# Mutating a minibinder against molybdopterin oxidoreductase

The target was molybdopterin oxidoreductase from Paracholeplasma, possibly a single domain of it.

Target sequence: MTKTMTCIRCPIGCQLMIHDNEITGNRCKRGYEYARQELSCPKRLVTTTTKTTSKLTPRLPVKTDDMIEKKYVFEVIDASRKIIVSPPINVGDVLIENLFGTGVNLISTKKIER

Starting binder sequence: SRFSRDFIEYLKDKLEEFIENVGSEGDLEQFIEELVEENEDEDFEELPYYFFEVMNENYHKLESFAEKLGIDVDDLWDKLDRFFYKVIFSR

Predicted starting complex, target first:
């Protein structure tokens, strides 16, 4: 399969072409690495919220503790909506372990005491 | 951080303007589309985090707004969260 994209890693803006996992059009190693990252399994950090039992902080900000495959983003959001957490919560507390078998966890980014 | 205090105040102003002027659920996605478009130069992966922080600080206003739209506040929150990622990933 063939895909084209514009490299954004420098002002030159090389037009990259990817065919059967072969990358062309790059003028430097940064363009090559950019194209490979976009072609390989795209991954993202996901930030969202969970519901809490706290009246002071009804929604707890949470994130994935590592990058997760882009195809799971909405599933992370769905999973975060299915839990309700209770204070006390500390930064880094794991709220959901091993999301979808990926080894990525959902963690708190905020401390709430009550 | 990538977002200044002036940006947080901008988001608060946008949210308040939206709450005051929007009367239908259909306007929610358009609001998010406009917000993302206005901030194309930012790291969009962090934009939902800061917007949700602003939403959390205004939780009681959002409860009243959801009631005005005839939906549950949790549904409102879910819709806005999902619209953010829908719009960000459509780029």
């Amino acid at each position: 399969m063939t895909k084209t994209m514009t490299c954004i890693r420098c002002p030159i803006g090389c037009q990259l072409m990817i065919h059967d996992n072969e990358i062309t059009g790059n003028r430097c190693k940064r363009g090559y690495e950019y194209a490979r990252q976009e072609l390989s399994c795209p991954k993202r950090l996901v930030t969202t919220t969970t519901k809490t039992t706290s009246k002071l902080t009804p929604r707890l900000p949470v994130k994935t503790d590592d990058m997760i495959e882009k195809k799971y983003v909405f599933e992370v959001i769905d999973a975060s909506r299915k839990i309700i957490v209770s204070p006390p919560i500390n930064v880094g507390d794991v709220l959901i372990e091993n999301l979808f078998g990926t080894g990525v966890n959902l963690i708190s980014t905020k401390k709430i005491e009550r | 951080s990538r977002f200044s205090r002036d940006f947080i105040e901008y988001l608060k102003d946008k949210l308040e303007e939206f709450i005051e002027n929007v009367g239908s659920e259909g306007d929610l996605e358009q609001f998010i589309e406009e917000l993302v478009e206005e901030n194309e130069d930012e790291d969009f992966e962090e934009l939902p985090y800061y917007f949700f922080e602003v939403m959390n600080e205004n939780y009681h206003k959002l409860e009243s707004f959801a009631e005005k739209l005839g939906i549950d506040v949790d549904d409102l929150w879910d819709k806005l969260d999902r619209f953010f990622y829908k719009v960000i990933f459509s780029r």

All structures and binding effects described here came from computational prediction, not from measurement.

1. The first round tried Y85H in binder helix 4. Tyr85 had hydrogen-bonded to the backbone and side chain of target Thr47 and rested against target Val73, Phe74 and Ile77. When Y85H was introduced, predicted binding was essentially unchanged, and the starting design remained the current lead. His85 kept the backbone bond and touched target Thr48 and Ile77, suggesting that a smaller ring could do the essential job.

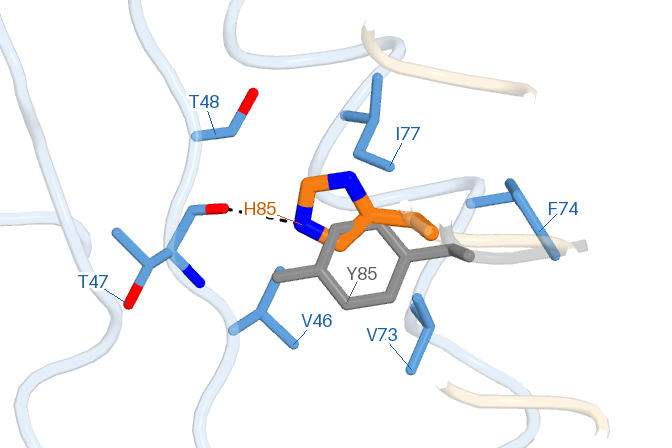
Y85H is shown near target Thr47, Val73, Phe74 and Ile77, with the old side chain gray, the new one orange and target residues blue. Only one of the repeated predictions is pictured each time, with dashes for its possible hydrogen bonds; the text counts only contacts that most of the models share.

2. E45D, Y59R, D78F and R82D came together. Binder Glu45, Asp78 and Arg82 had formed salt bridges with target Arg44, Arg81 and Asp78, respectively, while binder Tyr59 touched target Pro58. With these mutations included, the binder was predicted to underperform the current lead, and they were dropped. No reliable binding arrangement emerged. Lost charge pairing was a plausible cause, but no single mutation could be blamed.

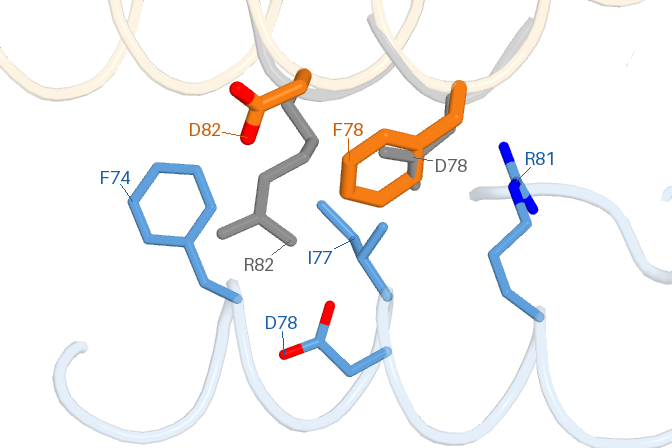
D78F and R82D are shown near target Phe74, Asp78 and Arg81, with the variant laid onto the earlier pose.

3. Y59R was paired with D74E. Binder Tyr59 had leaned on target Pro58, and binder Asp74 had made salt bridges to target Lys51 and Arg59. Predicted binding suffered with this pair, so the current lead stood. The variant could not be placed with confidence. Glutamate preserved the charge but may have reached too far, or the new arginine may have been repelled by this basic patch.

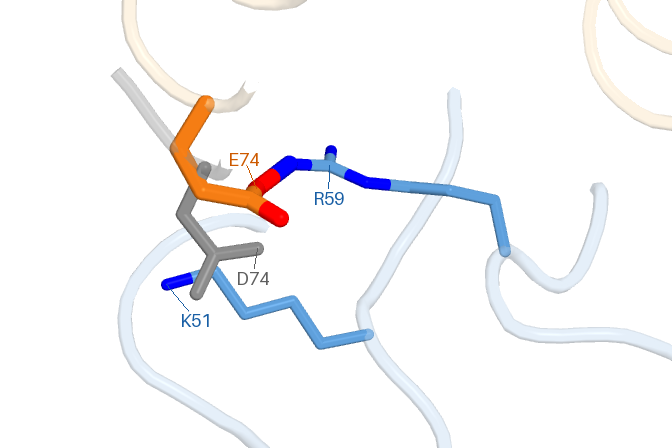
D74E is shown beside target Lys51 and Arg59.

4. This round combined N56Y and R82L. Binder Asn56 had hydrogen-bonded to the backbone of target Arg59, while binder Arg82 touched target Phe74 and paired with target Asp78. The mutations rendered the binder less potent in the prediction and were discarded. Its position on the target was uncertain, leaving crowding by tyrosine and loss of the arginine's charge as untested explanations.

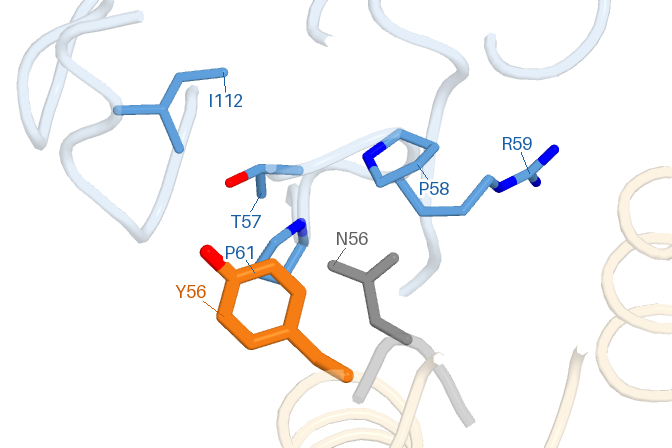
N56Y is shown near target Pro58, Arg59 and Pro61.

5. D74P replaced the helix 4 aspartate that paired with target Lys51 and Arg59. The variant was expected to show weaker binding than the current lead and was set aside. No dependable pose was found. Proline carries no charge and restricts the backbone, so it may have cost the salt bridges, disturbed the helix, or both.

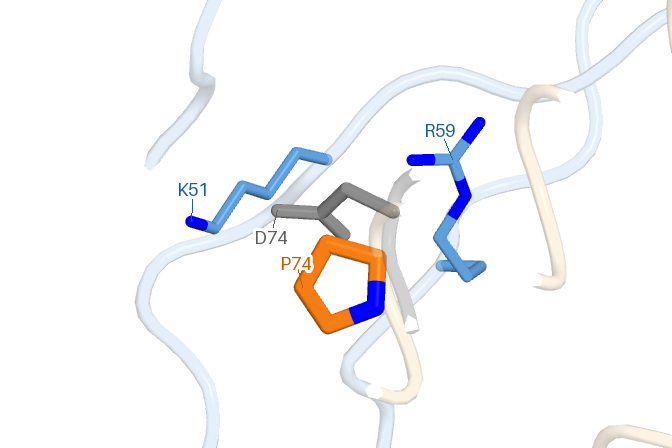
D74P is shown beside target Lys51 and Arg59.

6. D81A was tried with Y85H. Binder Asp81 had hydrogen-bonded to target Thr48 and touched target Ile77, one helical turn from where binder Tyr85 bonded to target Thr47. Here the pair raised predicted binding greatly and became the current lead. Ala81 fitted against target Thr48 and Ile77, while His85 met target Val46, Val73 and Ile77 and kept the bond to the Thr47 backbone. Since Y85H alone had been neutral, the gain pointed to D81A, alone or in cooperation with histidine. Alanine probably avoided the cost of stripping water from a short, charged side chain beside a hydrophobic surface.

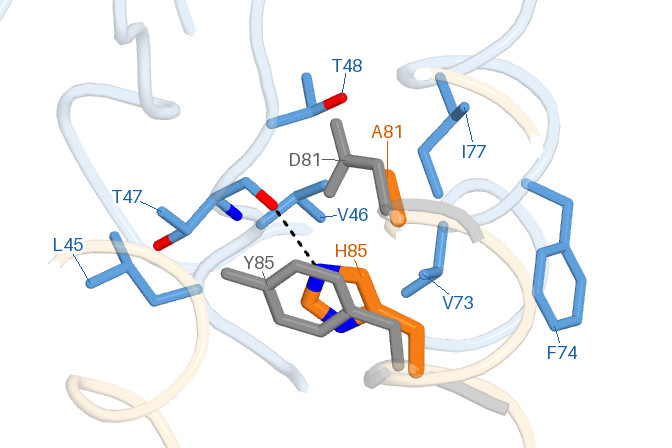
D81A and Y85H are shown near target Thr47, Thr48 and Ile77, with the old binder laid onto the new pose.

7. W77L and H85K changed two rings in helix 4. Binder Trp77 had lain against target Thr49 and Arg59, and binder His85 had bonded to the backbone of target Thr47 amid hydrophobic neighbors. When both mutations were introduced, predicted binding weakened sharply, and neither was kept. There was no trustworthy pose to inspect. Leucine may have covered too little surface, or lysine may have brought charge into an unsuitable site.

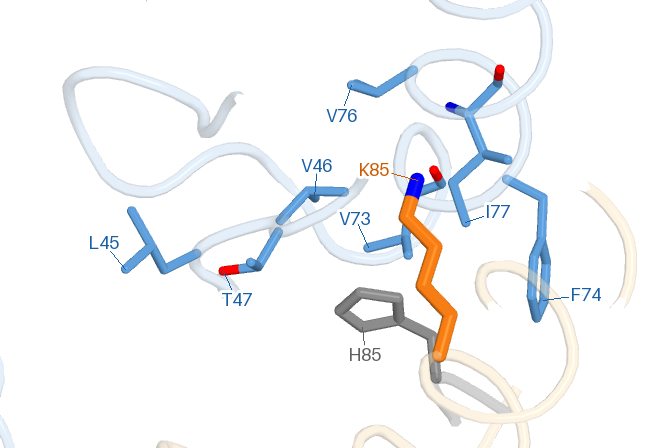
H85K is shown near target Val46, Thr47 and Ile77, with the variant laid onto the earlier pose.

8. Next came E40Q, D75N, D78E and R82K. Binder Glu40, in a loop, had no lasting target contact; binder Asp75 and Asp78 met target Arg81; and binder Arg82 reached target Phe74, Ile77 and Asp78. With this set included, the binder was predicted to fall far behind the current lead, which stayed. Asn75 made a hydrogen bond to target Arg81 in place of a salt bridge, and Lys82 lost target Phe74. Glu78 gained a salt bridge to target Arg81 but remained near the like-charged target Asp78. Small losses may have accumulated, though the contacts hardly explained so large a drop.

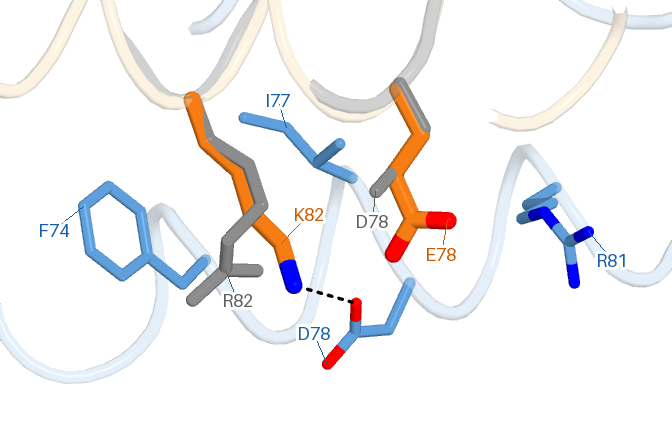
D78E and R82K are shown near target Phe74, Asp78 and Arg81, with the old binder laid onto the new pose.

9. This round made F44Y, E45Y, F52L and R91L. Binder Glu45 had touched target Leu45, and binder Phe52 had covered target Thr48 and Thr49; the other two lacked steady contacts. Predicted binding suffered badly, and the set was dropped. Tyr45 still touched target Leu45, but Leu52 lost target Thr49, binder Ala81 lost target Thr48, and binder Glu53 lost a salt bridge to target Lys110. The combination may have loosened the fit along the target's threonine-rich strand.

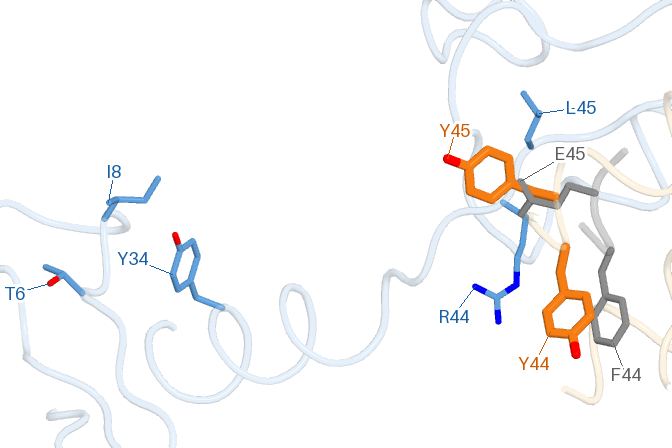
F44Y and E45Y are shown near target Tyr34, Arg44 and Leu45.

10. Y49N, D78Q, A81S and H85Q were combined. Binder Tyr49 had touched target Pro61 and Thr109, binder Asp78 lay against target Arg81, and binder Ala81 and His85 shared target Ile77. These mutations rendered the binder far less potent in the prediction and were discarded. Asn49, Gln78 and Ser81 all made new hydrogen bonds, but Gln85 lacked the bond to the target Thr47 backbone. The added bonds perhaps failed to repay the cost of taking polar groups out of water.

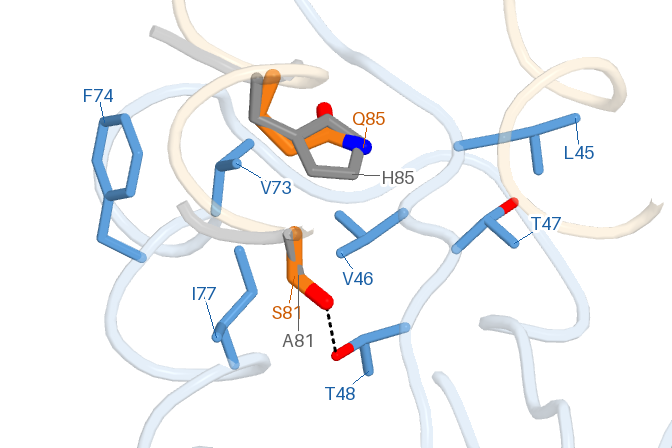
A81S and H85Q are shown near target Thr47, Thr48, Val73 and Ile77.

11. N56I was paired with W77F. Binder Asn56 had bonded to the backbone of target Arg59, and binder Trp77 had rested on target Thr49 and Arg59. The variant was expected to show stronger binding than the current lead and replaced it. Ile56 spread across target Arg59, Leu60 and Pro61, Phe77 kept the tryptophan's partners, and binder His85 gained target Phe74. Broader nonpolar contact probably outweighed the lost hydrogen bond, although neither mutation was tested alone.

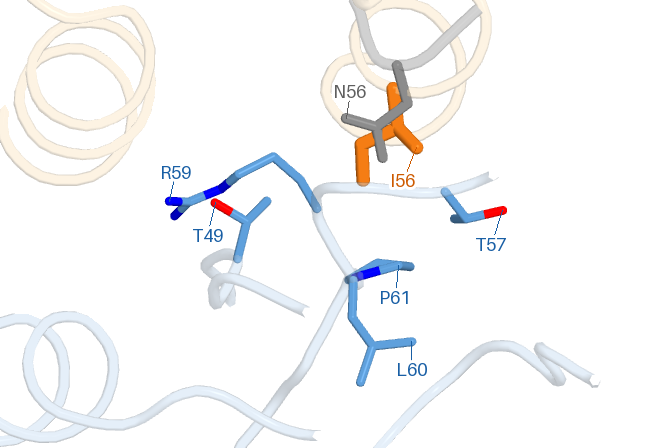
N56I is shown near target Arg59, Leu60 and Pro61.

12. Y59T and D75W followed. Binder Tyr59 had covered target Pro58 and Arg59, and binder Asp75 had formed a salt bridge with target Arg81. Here the mutations lowered predicted binding and were not kept. Thr59 only grazed target Pro58, and Trp75 found no stable partner. Losing the ring's coverage, the charge pair, or both probably outweighed the contacts gained elsewhere.

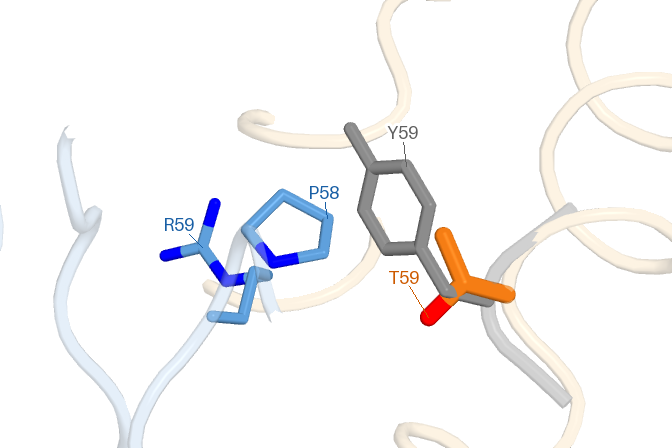
Y59T is shown beside target Pro58 and Arg59.

13. E45M changed a helix 3 glutamate that by now only brushed target Leu45 and Thr47. When it was introduced, modelled binding was left essentially unchanged, and the current lead stood. Met45 brushed the same residues, suggesting that neither long side chain, charged or nonpolar, contributed much in this pose.

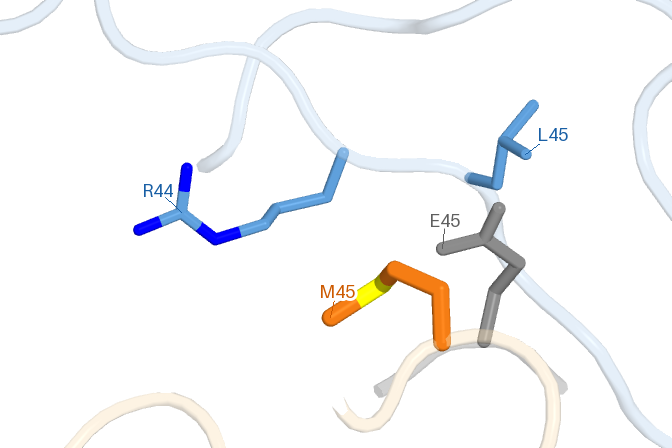
E45M is shown near target Arg44 and Leu45, with the old binder laid onto the new pose.

14. F77D replaced the binder ring that lay against target Thr49 and Arg59. With it included, the binder was predicted to underperform the current lead by a wide margin, so Phe77 stayed. Asp77 nevertheless hydrogen-bonded to target Thr49 and formed a salt bridge with target Arg59. These attractive-looking contacts apparently could not compensate for losing the aromatic surface and partly burying a charge.

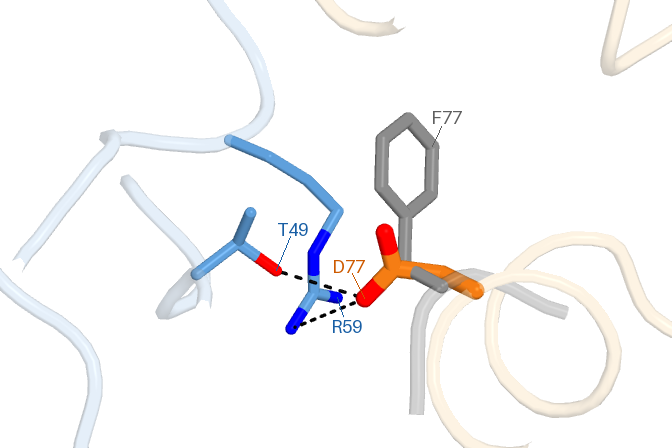
F77D is shown beside target Thr49 and Arg59.

15. This round made S1G, F52L, A81E and F89L. Binder Ser1 had no steady partner, binder Phe52 and Ala81 both touched target Thr48, and binder Phe89 met target Arg44, Lys70, Val73 and Phe74. Predicted binding was largely unaffected, and the current lead stayed. Both leucines retained their predecessors' partners. Glu81 hydrogen-bonded to target Thr48 and Thr49 and paired with target Arg81, which binder Asp75 no longer did. Charge was thus tolerable at binder position 81, perhaps because glutamate reached partners that aspartate had not.

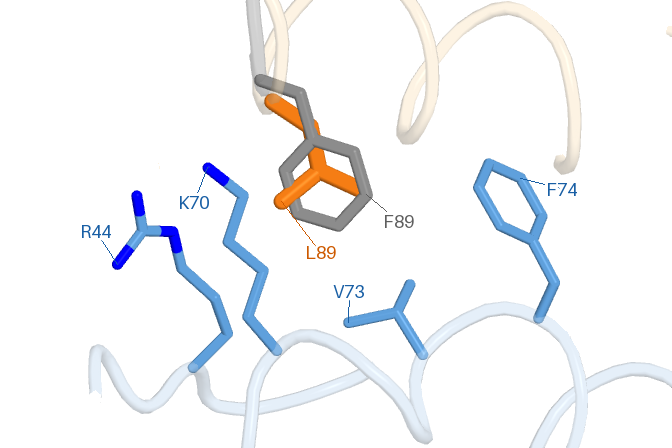
F89L is shown among target Arg44, Lys70, Val73 and Phe74.

16. P48L changed a helix 3 proline that had only skimmed target Thr47. It rendered the binder more potent in the prediction and joined the current lead. Leu48 settled against target Thr47, binder Glu45 gained a salt bridge to target Lys63, and binder Ile56 reached target Thr49, although binder Phe89 lost target Arg44. Leucine probably filled the space better, and it may also have steadied the helix by restoring a backbone hydrogen-bond donor.

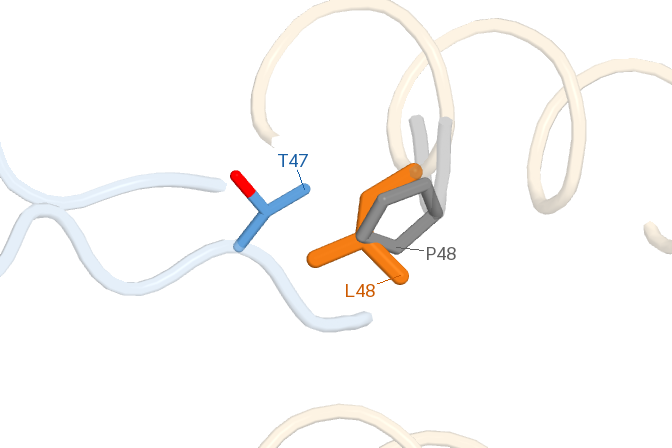
P48L is shown beside target Thr47, with the old binder laid onto the new pose.

17. E46A and E53V replaced two helix 3 glutamates, neither in steady contact with the target. The variant was expected to bind on par with the current lead and was not adopted. Neither Ala46 nor Val53 engaged the target consistently, which probably explained why removing these charges mattered little.

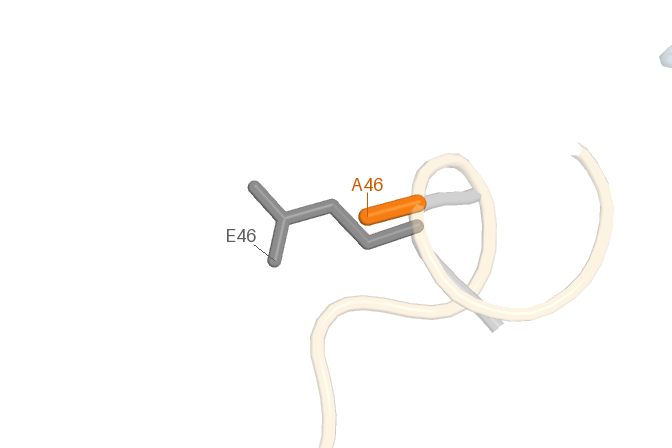
E46A is shown with no target residue close enough to be drawn.

18. F7M, E45S, Y49N and E53V came together. Binder Glu45 had paired with target Lys63, and binder Tyr49 had grazed target Thr47 and Thr109; binder Phe7, in helix 1, and Glu53 had no lasting target contacts. Here the set raised predicted binding and became the current lead. Ser45 touched target Leu45 and made backbone and side-chain hydrogen bonds with target Thr47. Asn49 bonded to target Thr109, Val53 rested on target Pro61, and Met7 stayed out of contact. Smaller side chains may have let helix 3 sit closer. The benefit seemed to depend on context, since Y49N had earlier appeared in a losing set and E53V in a neutral one.

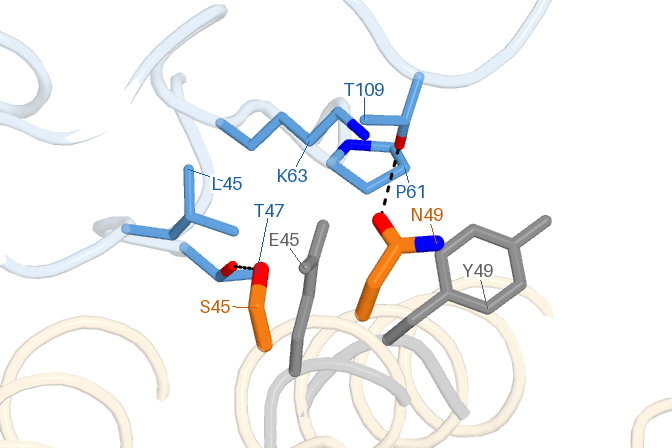
E45S and Y49N are shown near target Leu45, Thr47, Lys63 and Thr109.

19. F89L was tried alone. Binder Phe89 had touched target Lys70 and Phe74 and made backbone hydrogen bonds with target Arg44 and Lys70. When leucine was introduced, predicted binding was essentially unchanged, so Phe89 stayed. Leu89 lacked those bonds but contacted target Arg44, Lys70, Val73 and Phe74, suggesting that this site did not require an aromatic ring.

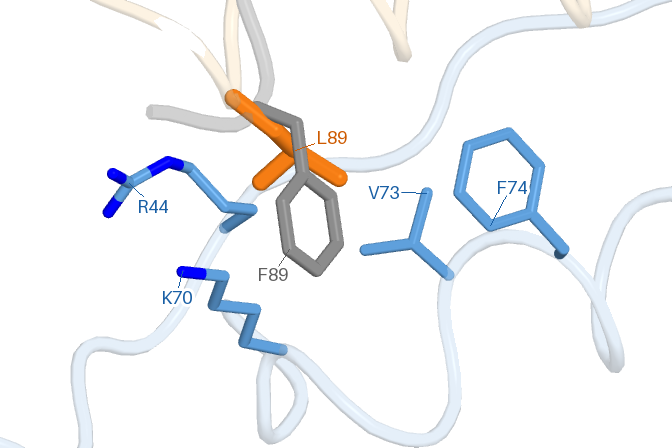
F89L is shown among target Arg44, Lys70, Val73 and Phe74.

The best design was the one from round 18, predicted to bind far better than the start. It carried F7M, E45S, P48L, Y49N, E53V, N56I, W77F, D81A and Y85H, and its interface was modelled with confidence.

Final binder sequence: SRFSRDMIEYLKDKLEEFIENVGSEGDLEQFIEELVEENEDEDFSELLNYFFVVMIENYHKLESFAEKLGIDVDDLFDKLARFFHKVIFSR

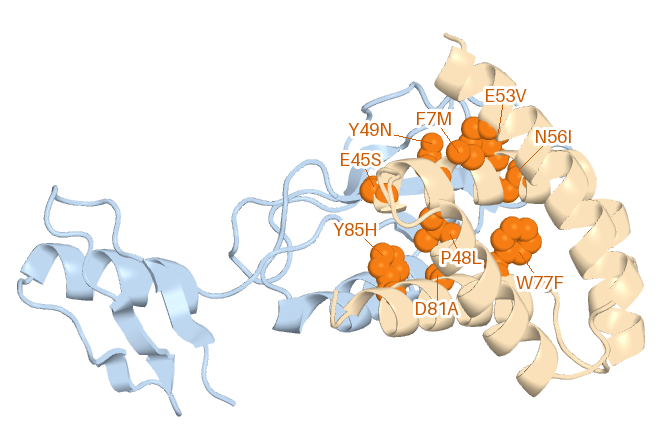
The final complex is shown with the target pale blue, the binder pale orange and side chains that differ from the start as orange spheres.

The predictions favored a binder that laid mostly nonpolar side chains from helices 3 and 4 over the target strands bearing Thr47 to Thr49 and Arg59 to Pro61, and against the target helix bearing Ile77. On the binder, that meant leucine at 48, isoleucine at 56 together with phenylalanine at 77, and alanine at 81 beside a histidine at 85 that bonded to the target Thr47 backbone. Binder position 89 accepted phenylalanine or leucine, while leucine at 52 and glutamate at 81 were tolerated in one combination.

Around that core, the favored binder had small polar residues at 45 and 49 for target Thr47 and Thr109, with valine at 53 and tyrosine at 59 for target Pro61 and Pro58. It also kept its charge pairs: binder Asp74 with target Lys51 and Arg59, binder Asp75 and Asp78 with target Arg81, and binder Arg82 with target Asp78.

The predictions argued most directly against aspartate at binder position 77 and proline at 74. From combined mutations, they also cautioned against aspartate at 81, lysine or glutamine at 85, and replacing binder Tyr59, Asp75 or Arg82. Extra hydrogen bonds and salt bridges alone were a poor guide to predicted binding, especially where they displaced nonpolar contact.